# A minibinder against a Shewanella orphan protein

A protein strand presents two chemical problems at once: side chains that mix polar and oily groups, and a backbone that, where exposed, needs hydrogen-bond partners. A binder has to satisfy both to repay the cost of displacing water. The target here was an orphan protein from Shewanella, possibly a single domain of it, and the binder was a 92-residue miniprotein.

Target sequence: MRFQVQFTLAIRSFDRKRAAFLSKKLTLPFVPFVGLQLVEPSGNSEPVISVAWSDETQTFHCHIDAIQAQMPQGCELDLDYLIESARENGWEGAAKIYDLAA

Starting binder: GKSTKELMIEFLKELKKRAEGLNADEVKHTLSEVEQVDEDDEEKIEILIDHAMAAYVKVMEELEEEDEDSEEILELLQRVLKENGLTLSESN

In silico complex, binder last:
């Protein structure tokens, strides 16, 4: 039995001033649930925080908790690097990076 | 004035109208979340702002034409963000 699932996530820079938004479609052998983690080569694995079923598209829609860029050893991870890593794992989007200035 | 919750509902309802004929699942999902949130729950409101932005991006990426209604929807989103001390601009 196979389930069509679309995941949506946000990636924010460490200072929270920049953000990018991506989505990924998967076919899963099980129904997705809150708390599910997609373990990917990048090592980032935020959990699913909400799940909805669309009868119209016959698809589960999942929101993943936003990815906050980390500051390893006092340096912020580059948002562009995180976006490219996500694309290597099959995520699509982030054609634009949004500035959220105060 | 309107609360952040009220502004998000107004924004998402207009975005949902623009998404007619497109995949509106994320907009509908996000609108349902916002309608149920306690407007005093600041932590959840911050998360839902991210979901609202993701829904906006999804719809706008599916639109292939220039659209004056798209500018009106952006203005509504900017009102949501401004209420939370933010201003949206594109980096490209």
């Amino acid at each position: 039995m196979r389930f069509q699932v679309q995941f949506t996530l946000a990636i924010r820079s460490f200072d929270r001033k920049r953000a990018a938004f991506l989505s990924k479609k998967l076919t899963l052998p099980f129904v997705p649930f809150v708390g599910l983690q997609l373990v990917e080569p990048s090592g980032n694995s935020e959990p699913v925080i909400s799940v909805a079923w669309s009868d119209e598209t016959q698809t589960f829609h999942c929101h993943i908790d936003a990815i906050q860029a980390q500051m390893p050893q006092g340096c912020e991870l580059d948002l562009d690097y995180l976006i490219e890593s996500a694309r290597e794992n099959g995520w699509e989007g982030a054609a634009k990076i949004y500035d959220l200035a105060a | 004035g309107k609360s952040t919750k009220e502004l998000m509902i107004e924004f998402l309802k207009e975005l949902k109208k623009r998404a007619e004929g497109l995949n509106a699942d994320e907009v509908k999902h996000t609108l349902s979340e916002v309608e149920q949130v306690d407007e005093d729950d600041e932590e959840k409101i911050e998360i839902l702002i991210d979901h609202a932005m993701a829904a906006y991006v999804k719809v706008m990426e599916e639109l292939e034409e220039e659209d004056e209604d798209s500018e009106e929807i952006l203005e509504l989103l900017q009102r949501v963000l401004k209420e939370n001390g933010l201003t949206l601009s594109e980096s490209n």

All structures and outcomes came from computational prediction, and nothing was tested in an assay.

At the start, binder helices 2 and 3 lay against the target's strands, and the binder's tail ran beside target residues 96 to 101. Each round edited the reference, the best design so far.

## The sheet face and the strand edge

Round 1 made H51T/E61M in helix 3. Binder H51 had rested on target I49 and H63, hydrogen-bonding to the latter, while binder E61 only grazed target A95. The pair was predicted to be damaging. The model could no longer place the binder reliably, perhaps because threonine was too short to replace the histidine, although neither edit was tested alone.

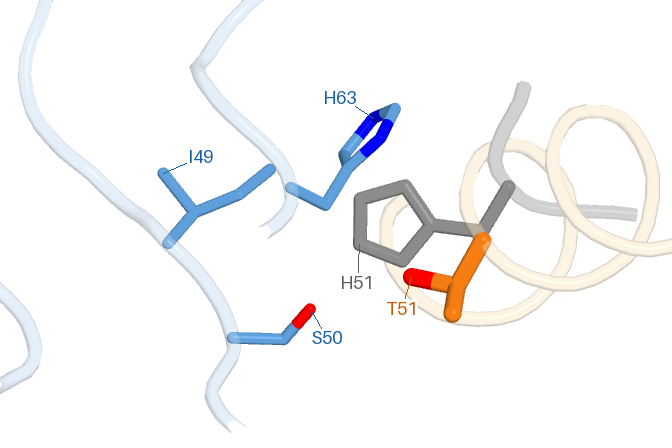
H51T near target I49, S50 and H63, with the old side chain gray, the new one orange and target residues blue. Here and below, any dashes link polar atoms that lie close in one sampled model; only those that persist from model to model count as bonds in the text.

Round 2 made S91A in the tail, where the serine had paired backbones with target I97 and formed further hydrogen bonds to I97 and D99. This was predicted to be advantageous, and it became the reference. Alanine kept the backbone pairing and the packing on I97. The hydroxyl's bonds may have been worth no more than those it could make with water.

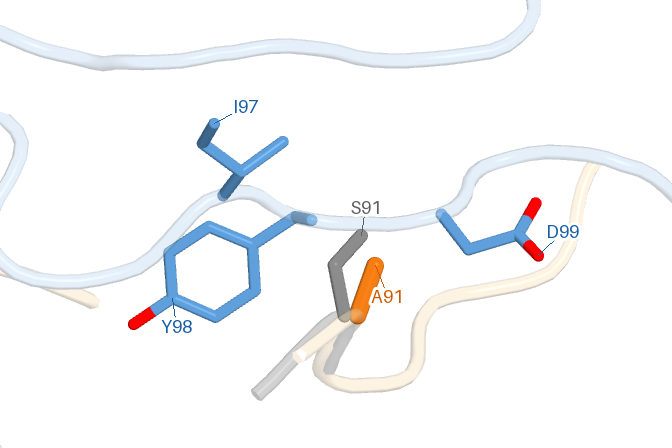
S91A beside target I97, Y98 and D99.

Round 3 tried D50Q in helix 3, replacing an aspartate that touched target A10 and formed a salt bridge with R12. The variant was predicted to bind much worse, with no dependable placement. Neutral but still polar, glutamine may have offered neither an ion pair for R12 nor a good oily surface for A10.

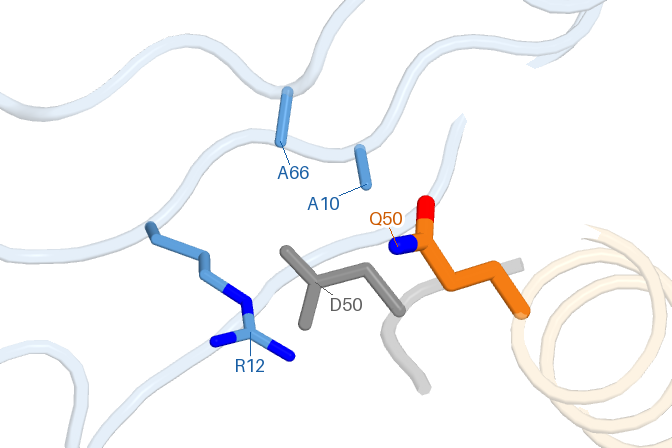
D50Q with target A10, R12 and A66.

Round 4 combined N23S/E26Y. Binder N23, in a loop, had brushed target T57, and E26 in helix 2 had hydrogen-bonded to target T8 and H63. By the model, this design was less likely to bind. The serine made no lasting contact, and the tyrosine lay on T8 and H63 without bonding to them. Binder H29 also lost its bond to H63, so the ring may have disturbed its neighbors.

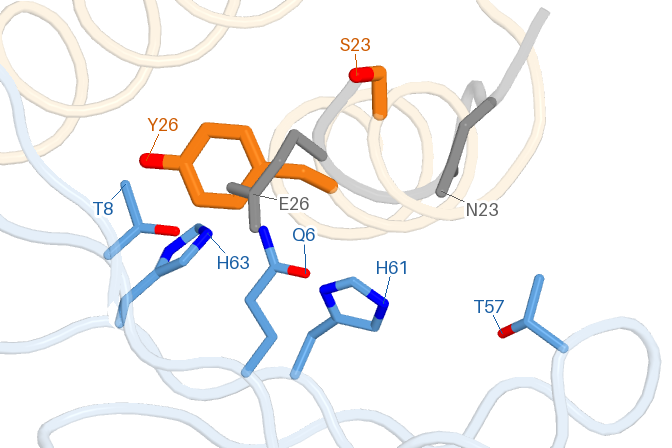
E26Y and N23S near target Q6, T8, T57, H61 and H63.

Round 5 made T87S/A91S in the tail. Binder T87 had bonded to the backbone of target L100 and A101 and touched A102, while A91 paired with I97. The edits were expected to hurt. S87 kept only a backbone bond to A101, and S91 recovered its bond to D99. Since this reversed round 2, the returning serine at 91 may be explanation enough.

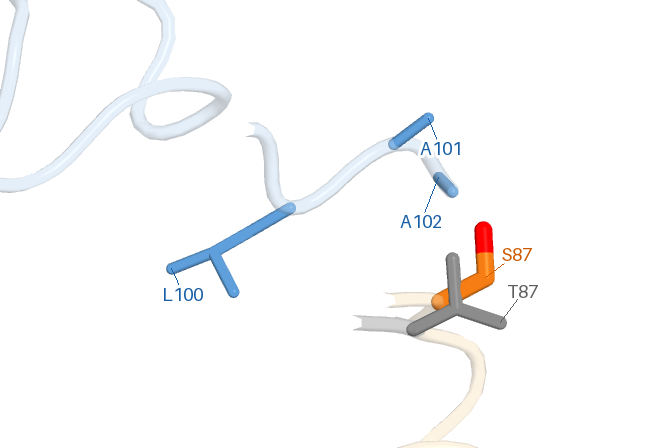
T87S alongside target L100, A101 and A102.

## Helix 2

Round 6 made E33L, removing a glutamate that hydrogen-bonded to target S50 and H63. It was predicted to be severely damaging. Leucine found no stable partner, and binder H29 lost its own bonds to the same residues. An oily side chain probably could not sustain this polar network.

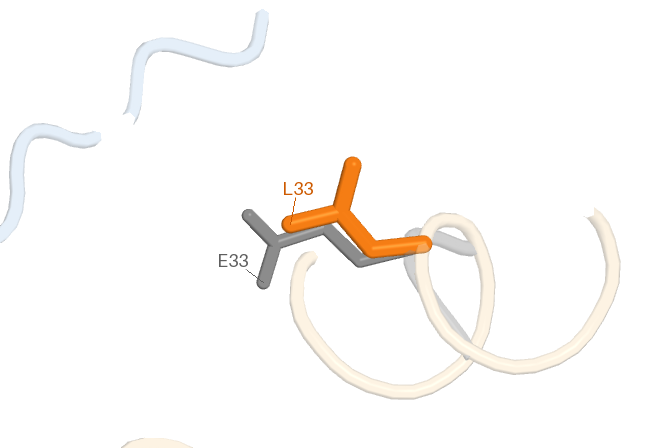
E33L, with the old binder laid onto the new pose and no target residue close enough to draw.

In round 7 the edit was D25Y. The aspartate had hydrogen-bonded to target S54, T57 and H61, despite lying near the like charge of E56. Predicted binding fell sharply. Tyrosine bonded to S54 and E56, but binder K28 lost its salt bridge to E56 and binder H29 its bond to target H63. The bulky ring apparently cost more nearby than it gained.

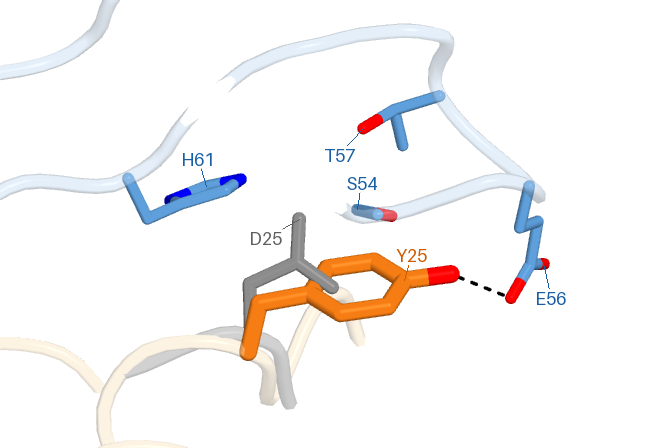
D25Y among target S54, E56, T57 and H61.

Round 8 tested H29Y. This histidine had bonded to target S50 and H63 while nestling against V51, A52, H61 and C62. The model made the variant far less likely to bind. Tyrosine touched only H61, suggesting that the spot needed histidine's compact ring, which can both donate and accept hydrogen bonds.

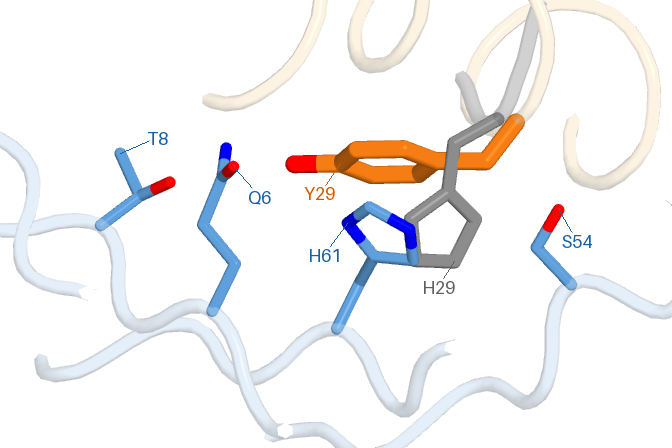
H29Y with target Q6, T8, S54 and H61, the old binder laid onto the new pose.

## The tail and the patch around target F21

Round 9 made L86V/A91M. Binder L86 had leaned on target L100, and A91 on I97. The combination was predicted to bind worse. Valine still reached L100, and methionine spread over target R18, I97, Y98 and D99, so the contacts gave no clear explanation.

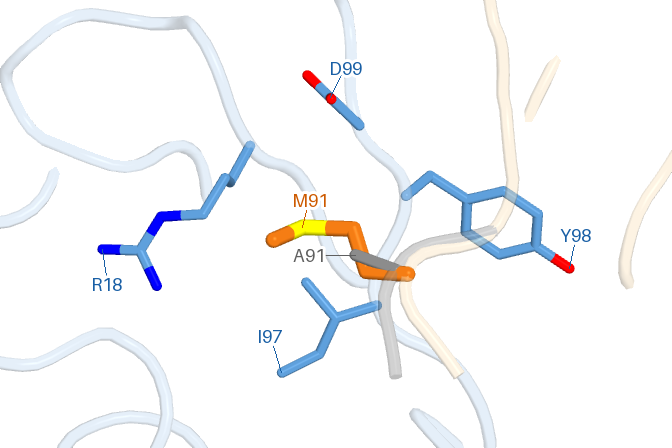
A91M against target R18, I97, Y98 and D99.

Round 10 paired V57A/T87P. Binder V57 in helix 3 had sat against target F21 and Y98, and T87 had run along target L100 to A102. These edits were expected to hurt badly. Alanine still touched both rings, but proline, which lacks a backbone NH, bonded to A101 and no longer to L100. Binder L86 also left L100. Thinner packing, a distorted tail or both could have been responsible.

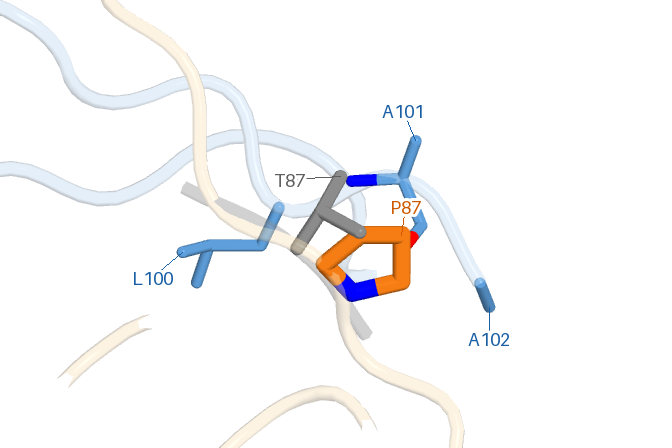
T87P next to target L100, A101 and A102.

Round 11 made M53V in helix 3, where methionine had reached target F21 and L100. The edit was predicted to be highly damaging, and the model settled on no trustworthy complex. Valine may have been too short to fill the space against F21.

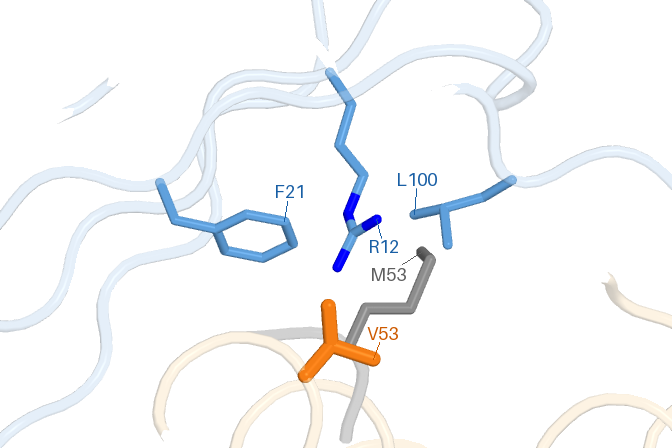
M53V with target R12, F21 and L100.

Round 12 made D50L/M53I, replacing the binder's salt bridge to target R12 together with the methionine on F21 and L100. This design was predicted to bind better and became the reference. Binder L50 lay against target A10 and R12, binder E46 took over the salt bridge, and I53 kept contact with F21. Leucine plausibly suited the nonpolar stem of the arginine better than glutamine had, and isoleucine offered one more carbon than valine. The credit could not be divided between them.

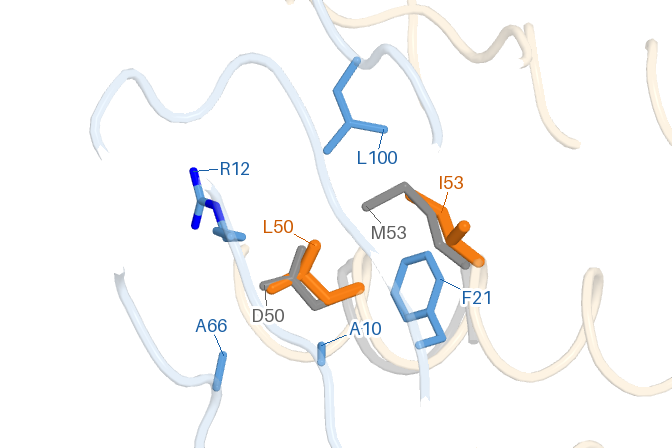
D50L and M53I near target A10, R12, F21, A66 and L100.

Round 13 made L88K, at a tail leucine that rested on target Y98. The variant was predicted to bind far worse. Lysine held no steady contact, the binder shifted, and binder T87 lost its backbone bond to target L100. The leucine had probably been a hydrophobic anchor that a charged residue could not replace.

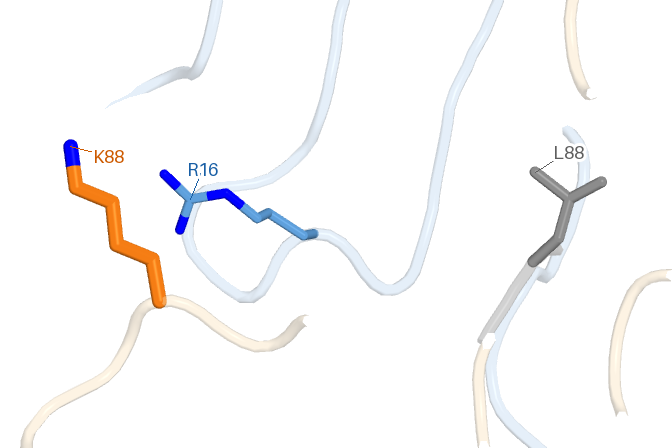
L88K with target R16, the old binder laid onto the new pose.

## Around the helical contacts

Round 14 combined E33D/K58F. Binder E33 had bonded to target S50 and H63, whereas K58 in helix 3 scarcely reached target Q6. The pair was predicted to be strongly advantageous and was kept as the reference. Aspartate retained the bond to S50, phenylalanine settled on target T8 and F21, and binder H29 gained hydrogen bonds to target H61. Added aromatic packing and a closer-fitting helix 2 were both plausible causes, but neither edit was isolated.

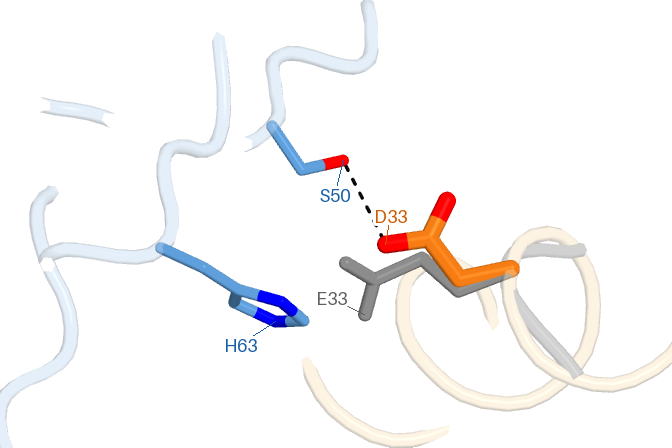
E33D beside target S50 and H63.

Round 15 made T87G, stripping the side chain from a residue that bonded to the backbone of target L100 and A101 and touched A102. It was predicted to be tolerated, with no real gain, so the reference stood. Glycine kept only the backbone bond to L100, suggesting that the main chain did most of the work here.

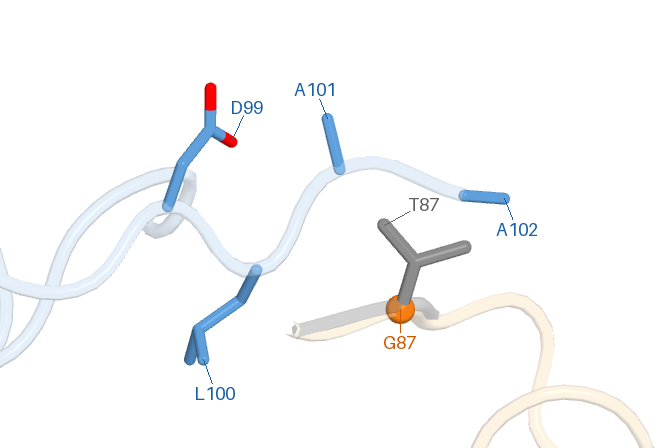
T87G along target D99, L100, A101 and A102.

Round 16 made E26I/E43R. Binder E26 had hydrogen-bonded to target T8, H61 and H63, while E43 in helix 3 had no regular partner. Predicted binding was essentially unchanged, and the edits were not kept. Isoleucine lay against target Q6 and H61, and arginine formed a salt bridge with target D65. These gains may have offset the lost bonds, or none of them mattered much.

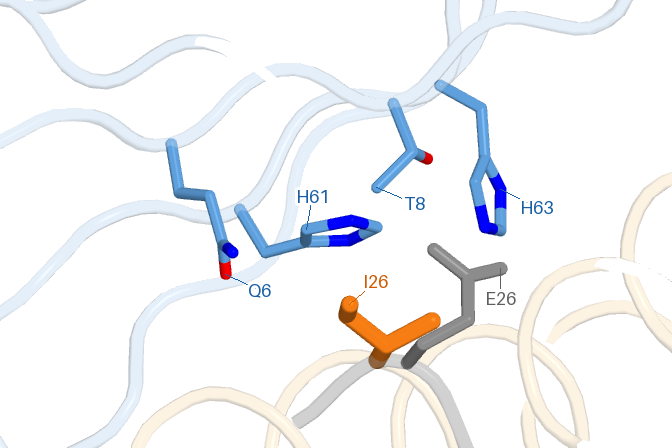
E26I with target Q6, T8, H61 and H63.

Round 17 made L50Y/L86F, at binder leucines that touched target A10 and R12, and target L100, respectively. The design was less likely to bind, by the model. Tyrosine additionally reached target A19 and L100, while phenylalanine stayed on L100. The rings may have crowded that leucine, though the contacts did not establish a cause.

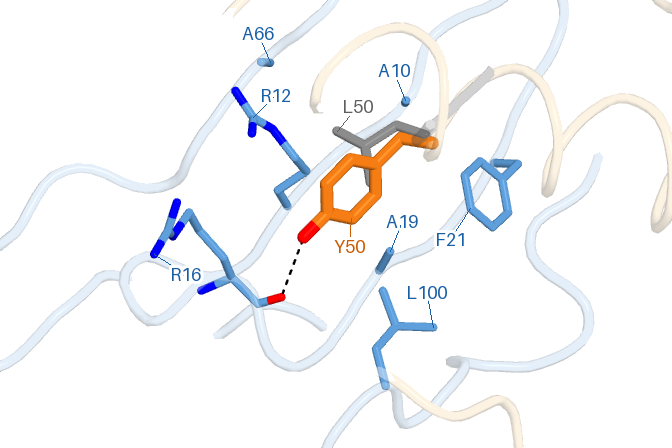
L50Y among target A10, R12, R16, A19, F21, A66 and L100.

## What this target wants

The best design was the round 14 reference, carrying E33D/D50L/M53I/K58F/S91A. It was predicted to bind far better than the start, with a confidently modelled interface.

Final binder: GKSTKELMIEFLKELKKRAEGLNADEVKHTLSDVEQVDEDDEEKIEILILHAIAAYVFVMEELEEEDEDSEEILELLQRVLKENGLTLSEAN

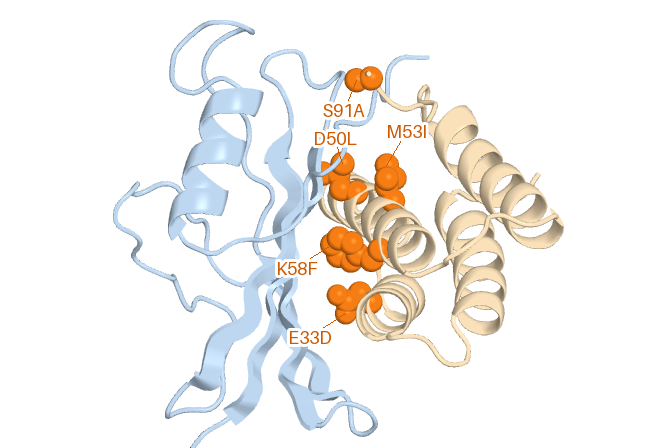
The final complex, with the target pale blue, the binder pale orange and side chains that differ from the start as orange spheres.

On helix 2, the predictions favored compact polar side chains: binder D25 near target S54 and T57, H29 among target S50, H61 and H63, and an acid at 33 bonding to S50. Tyrosine at 25 or 29 and leucine at 33 were strongly disfavored. Position 26 appeared more flexible.

On helix 3, they favored a hydrophobic surface over target A10 and F21, built from binder L50, I53, V57 and F58, with E46 pairing with target R12 and R16 and H51 kept beside target H63. Glutamine at 50 and valine at 53 fared poorly.

In the tail, they favored backbone pairing along target I97 to L100, leucines at binder positions 86 and 88, and alanine at 91. The side chain at 87 was dispensable, but proline there was suspect, and lysine at 88 was one to avoid. Throughout, a larger side chain that touched more of the target was no guarantee of better predicted binding.